Biochemist: The target is a ThiS family protein from Planctomycetaceae, possibly just one domain of it.

Target sequence: MPRVFIPPHVRRLVDGQKQIEVEGSTVEKLVSNLDAQYPGVREVLCLDGALKPGLAVAVDGSMSNRGLHQSVKQESEVHFLPAVGGG

Starting nanobody: QVQLQESGGGLVQAGGSLRLSCTYSGQTSDIDFMGWFRQAPGKERETVATILVAKGITQYADAVKGRFTISRDNAKDTVYLEMNSLKPEDTAVYYCASGLDPTDLSAYKNWGQGTQVTVSS

Co-folded model of the target and the binder:
Amino acid sequence: MPRVFIPPHVRRLVDGQKQIEVEGSTVEKLVSNLDAQYPGVREVLCLDGALKPGLAVAVDGSMSNRGLHQSVKQESEVHFLPAVGGG
Amino acid sequence: QVQLQESGGGLVQAGGSLRLSCTYSGQTSDIDFMGWFRQAPGKERETVATILVAKGITQYADAVKGRFTISRDNAKDTVYLEMNSLKPEDTAVYYCASGLDPTDLSAYKNWGQGTQVTVSS
Repeated sequence: MPRVFIPPHVRRLVDGQKQIEVEGSTVEKLVSNLDAQYPGVREVLCLDGALKPGLAVAVDGSMSNRGLHQSVKQESEVHFLPAVGGG
Repeated sequence: QVQLQESGGGLVQAGGSLRLSCTYSGQTSDIDFMGWFRQAPGKERETVATILVAKGITQYADAVKGRFTISRDNAKDTVYLEMNSLKPEDTAVYYCASGLDPTDLSAYKNWGQGTQVTVSS
């Protein structure tokens, strides 16, 4: 299962966990499955069907420009972090 | 509570280099996100570079890509900003910050006092 690293300000919604293994082949599916277990996670990470403005995702140490559509592998490490730079 | 102390600022000619240091102390066990910011007189504070400290994942503002490098030394509890090919428009007070809320980019909780960087032509 992919390993999702929980940002410090979201950890209250997931019982203080720093990382969670969760099923999903895209970032969107990971967020949906996290929200199913921990209600409120999608609302903190997403707005209008996309990652919130100013939020980015990195998969396996590389920043993604695909947001929720980013593919993940079974052993991927996924980080949510503040976005930097213009689009 | 985390305390941050910047150093390494100064006056440099255009094309020159500086390295800024940010030493952090206090309750540092959960510092995950740190960044460098700058503010020139009469302008809004802007993001320069950020790092996810535990994994070394970095991001840069477009204006500094290829010229600036953020890095960390966890043994010294220090984050660096190496600035090369400096330009007069890089003149600003540079701040180190930590304690980011990923859903609120204005929510950096801990800030240093700032260090002045002045780039002369």

Structural biologist: Every structure and outcome here is a model's prediction, and none has been checked by experiment.

Biochemist: Numbering sequentially along each chain, the first design has D32R in the nanobody's CDR1. What happens?

Structural biologist: It is predicted to diminish binding sharply. D32 only grazes the target's P8 and R11, and with arginine the binder has no reliable placement. A positive charge beside R11 may be repelled. The starting design remains the incumbent.

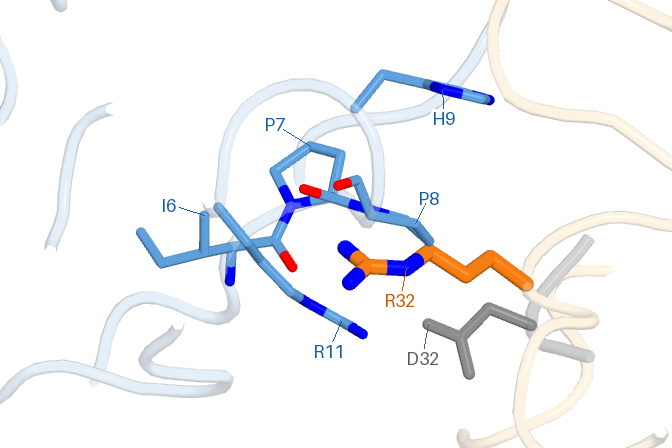
D32R laid onto the earlier pose near target P8, H9 and R11, with the old side chain gray, the new one orange and target residues blue. These views use one predicted model apiece and draw its polar contacts as dashes; only those that persist from model to model count as bonds in the text.

Biochemist: What about D32E, together with D104S in CDR3?

Structural biologist: That comes out ahead in the prediction and becomes the incumbent. E32 forms a salt bridge with the target's R11, plausibly because glutamate reaches one carbon farther than aspartate. S104 brushes the target's H9, where D104 has no steady contact. The bridge is an attractive explanation, but either substitution could contribute.

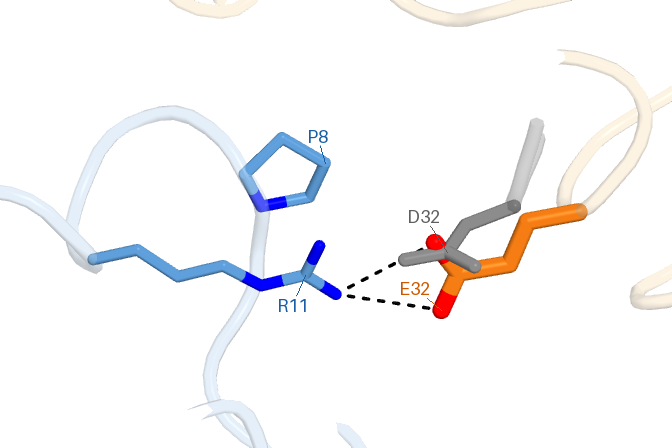
D32E with target P8 and R11.

Biochemist: Next come I57V in CDR2 and L105V in CDR3.

Structural biologist: Computed binding goes down steeply. In the incumbent, I57 lies against the target's A58, G61, M63 and H79, and L105 against H9. With both shortened, no dependable pose emerges. Lost nonpolar packing is a likely cause, though I can't say at which position. Neither is kept.

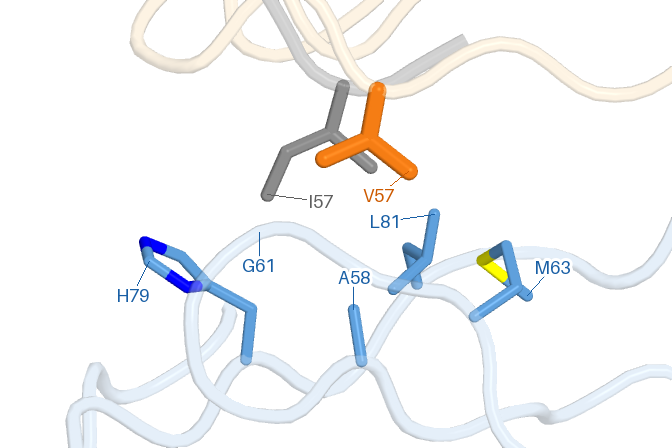
I57V with target A58, G61, M63, H79 and L81.

Biochemist: And F33L, in CDR1?

Structural biologist: It is predicted to improve binding, so it joins the incumbent. F33 touches the target's P8, L81 and P82. Leucine keeps only P82, while the binder's L52 gains contact with L81. Perhaps a smaller hydrophobic side chain lets its neighbours settle more comfortably.

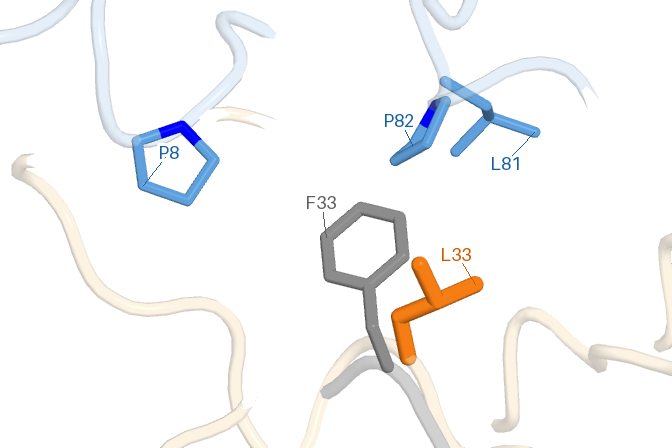
F33L with target P8, L81 and P82.

Biochemist: What does L100N do in CDR3?

Structural biologist: It is expected to hurt badly. L100 rests against the target's P8 and P82, and with asparagine the model finds no convincing pose. Proline rings offer nonpolar surface and no hydrogen-bond donor, so an amide probably gives up water there for little return. Leucine stays.

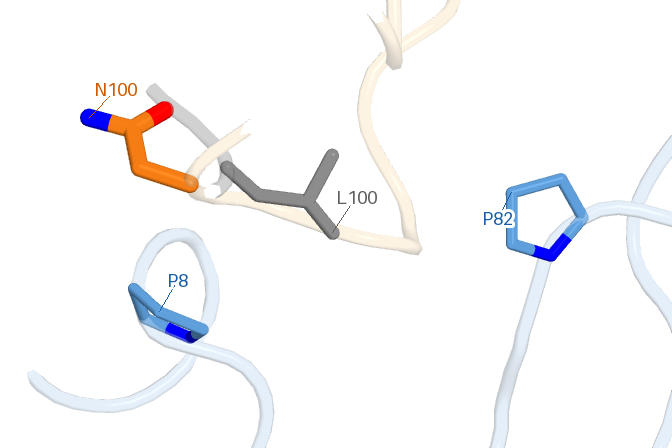
L100N with target P8 and P82.

Biochemist: How does K55F in CDR2 fare?

Structural biologist: It is predicted to boost binding and is carried forward. K55 makes a salt bridge with the target's E77 and leans on H79. Phenylalanine gives up the bridge, keeps H79 and adds the target's F5. On these strands, covering aromatic rings seems worth more than a charge pair that must compete with water.

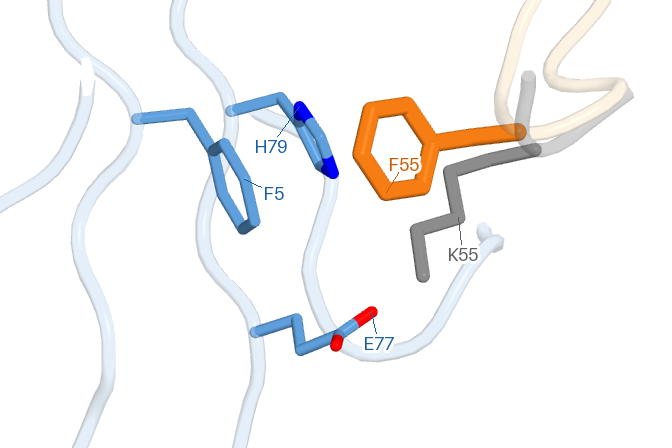
K55F with target F5, E77 and H79.

Biochemist: Then T58S, also in CDR2?

Structural biologist: Computed binding is essentially unchanged. Either residue only skims the target's M63, so threonine's methyl group appears to matter little. Elsewhere, the binder's E32 gains a salt bridge with the target's K18, without evident benefit. The incumbent stands.

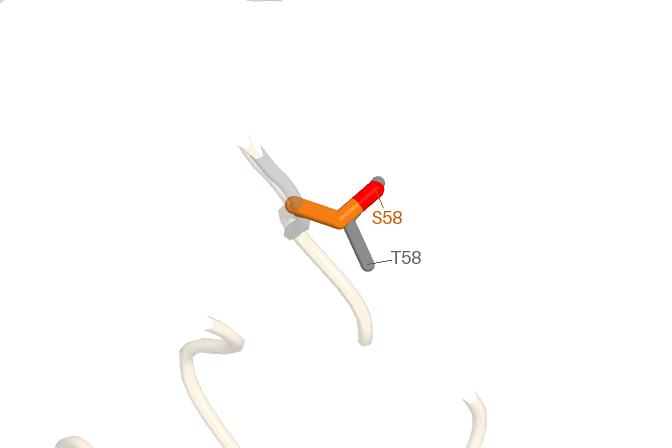
T58S, with no target residue close enough to be drawn.

Biochemist: And the same exchange in CDR3, T103S?

Structural biologist: It comes out level in the prediction. Neither side chain makes lasting contact with the target, so there is presumably little to gain or lose. T103 is retained.

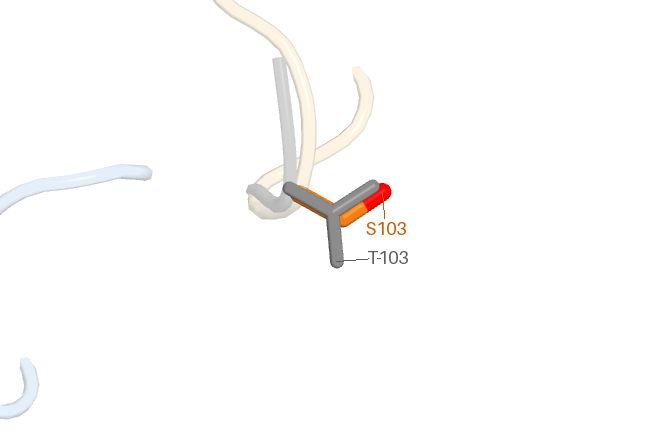
T103S, with no target residue near enough to show.

Biochemist: What about D30S in CDR1 with A107S in CDR3?

Structural biologist: The pair is expected to make no real difference. Neither position engages the target steadily, before or after, which may be why losing a charge and adding a hydroxyl are tolerated. Neither substitution is adopted.

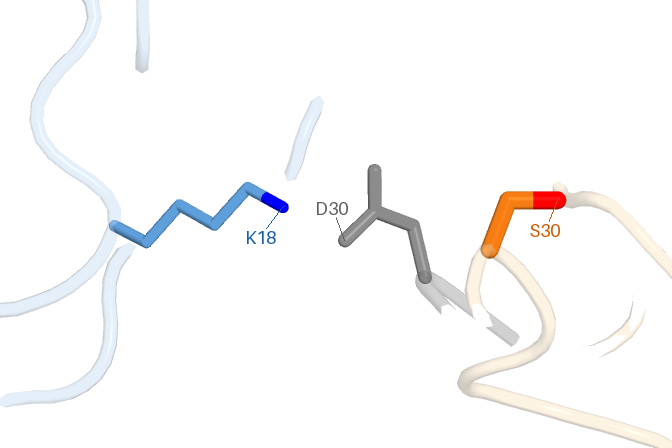
D30S with target K18.

Biochemist: Now T50Y, in CDR2.

Structural biologist: It is predicted to impair binding severely. T50 sits against the target's V84. Tyrosine keeps that contact, reaches P82 and hydrogen-bonds to its backbone, but the pose shifts. Although the binder's D62 picks up the target's G86, its Q59 loses hydrogen bonds to the backbone of P82 and V84, and its L100 leaves P8. The large ring seems to buy its own contacts by displacing better ones. Threonine stays.

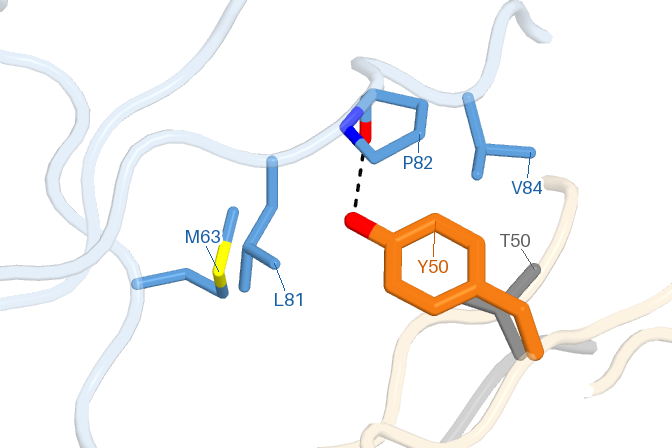
T50Y with target M63, L81, P82 and V84.

Biochemist: What happens with F55Y?

Structural biologist: It comes out far behind in the prediction. Tyrosine still meets the target's H79 but loses F5 in this design. The added hydroxyl may be awkward to accommodate, though that is only an inference. The incumbent keeps phenylalanine.

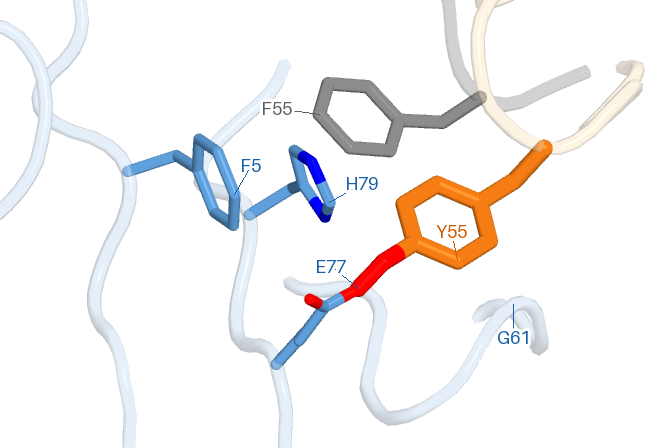
F55Y with target F5, G61, E77 and H79.

Biochemist: And L33V?

Structural biologist: Computed binding goes down a long way. L33 contacts the target's P82, whereas the valine design has no trustworthy pose. Valine is shorter and branches closer to the backbone, so it may not fill the space. With phenylalanine also behind leucine, this position seems to need a particular size and shape. L33 remains.

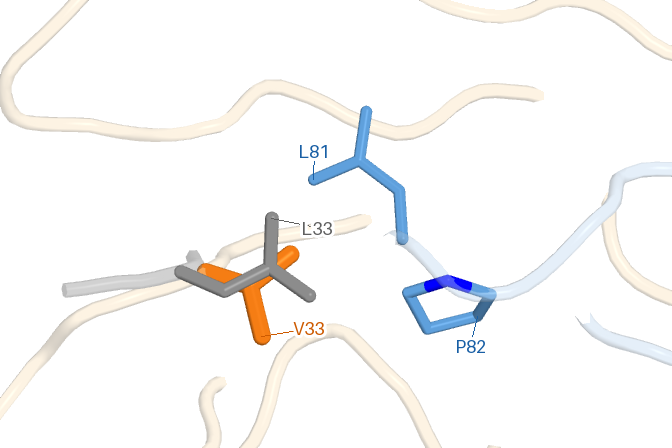
L33V with target L81 and P82.

Biochemist: Suppose E32D is combined with F55Y.

Structural biologist: That is expected to hurt greatly, and the incumbent holds. Aspartate loses the salt bridge to the target's R11 and has no steady partner. Y55 touches both F5 and H79 this time, so losing F5 may not be the whole story for tyrosine. Because F55Y alone already causes a large predicted drop, the cost of E32D can't be read from this design.

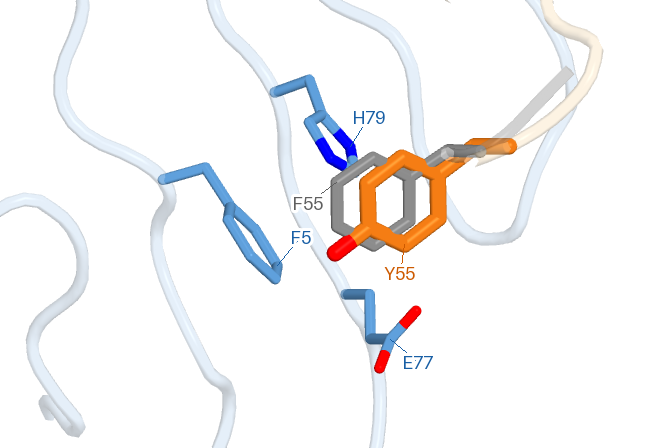
F55Y with target F5, E77 and H79.

Biochemist: What does P102R do in CDR3?

Structural biologist: It is predicted to diminish binding. P102 nestles against the target's P8, while arginine only glances off P8 and H9. Replacing a compact ring with a long, charged chain probably weakens the packing and may loosen the loop. Proline is kept.

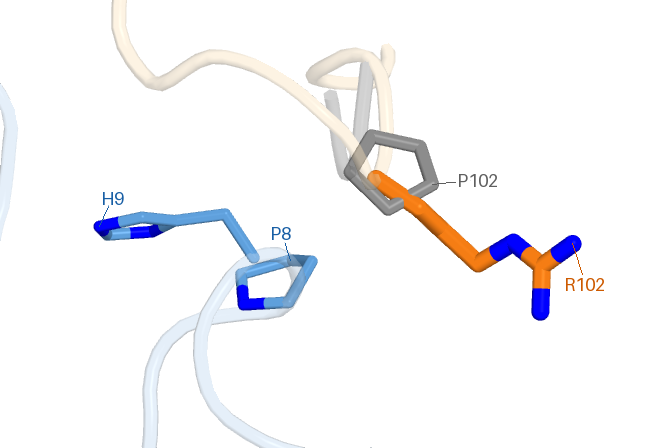
P102R with target P8 and H9.

Biochemist: How about I57F with L100P?

Structural biologist: The design comes out far behind in the prediction and is set aside. I57's contacts with the target's A58, G61, M63 and H79, and L100's with P8 and P82, give way to an uncertain pose. Phenylalanine could crowd its site, and proline could both distort CDR3 and fall short of its partners. Their effects can't be separated.

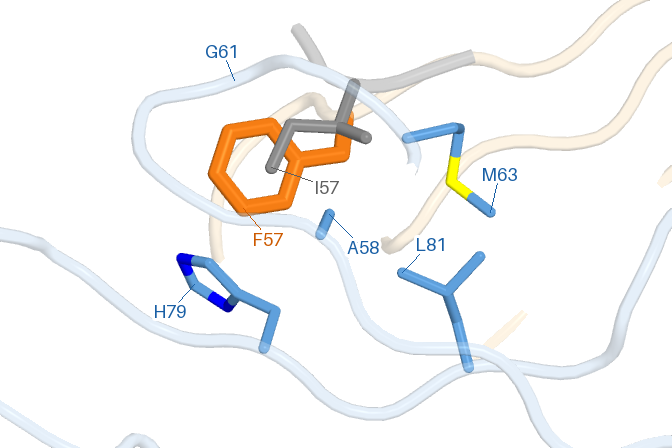
I57F with target A58, G61, M63, H79 and L81.

Biochemist: And L100I with L105N?

Structural biologist: They are predicted to impair binding heavily. Isoleucine loses the target's P82 and scarcely reaches P8. Asparagine has no steady contact, where L105 lies against the target's H9 and L55. The pose moves, bringing the binder's E32 onto P8, Q59 onto L81 and D101 onto H9, but these evidently don't compensate. Either substitution could be responsible, and both leucines stay.

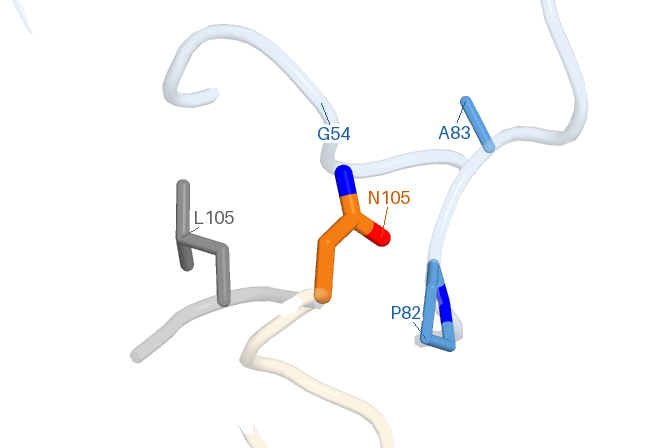
L105N with target G54, P82 and A83, the old binder laid onto the new pose.

Biochemist: Which design is best overall?

Structural biologist: The incumbent carrying D32E, F33L, K55F and D104S. It comes out far ahead of the start in the prediction, with a confidently modelled interface.

Final sequence: QVQLQESGGGLVQAGGSLRLSCTYSGQTSDIELMGWFRQAPGKERETVATILVAFGITQYADAVKGRFTISRDNAKDTVYLEMNSLKPEDTAVYYCASGLDPTSLSAYKNWGQGTQVTVSS

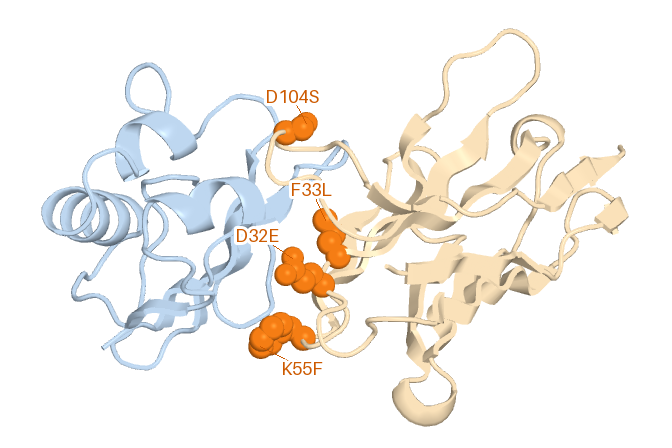
The whole final complex, with the target pale blue, the binder pale orange and side chains that differ from the start as orange spheres.

Biochemist: So what does this target want from a binder?

Structural biologist: The predictions favor closely fitted nonpolar side chains, supported by a few polar contacts. In CDR1, that means leucine at 33 against the target's P82, and glutamate at 32 reaching R11, although its benefit is never separated from that of D104S.

In CDR2, they favor phenylalanine at 55 against the target's F5 and H79, and a small residue such as threonine at 50, which shares the target's V84 with the framework's T47. The binder's L52 covers H79 and L81, I57 covers the patch around A58 and M63, and Q59 hydrogen-bonds to the backbone of P82 and V84. In CDR3, they favor leucine at 100 against the target's P8 and P82, and proline at 102 against P8, with L105 meeting H9 and L55. The evidence for I57 and L105 comes only from paired substitutions, and T47, L52 and Q59 are never varied.

Binder positions 30, 58, 103 and 107 appear to tolerate serine. The predictions argue against arginine at 32 or 102, valine at 33, tyrosine at 50 or 55, and asparagine at 100. Shape seems to matter as much as hydrophobicity, so a new contact is worth having only if the rest of the interface stays in place.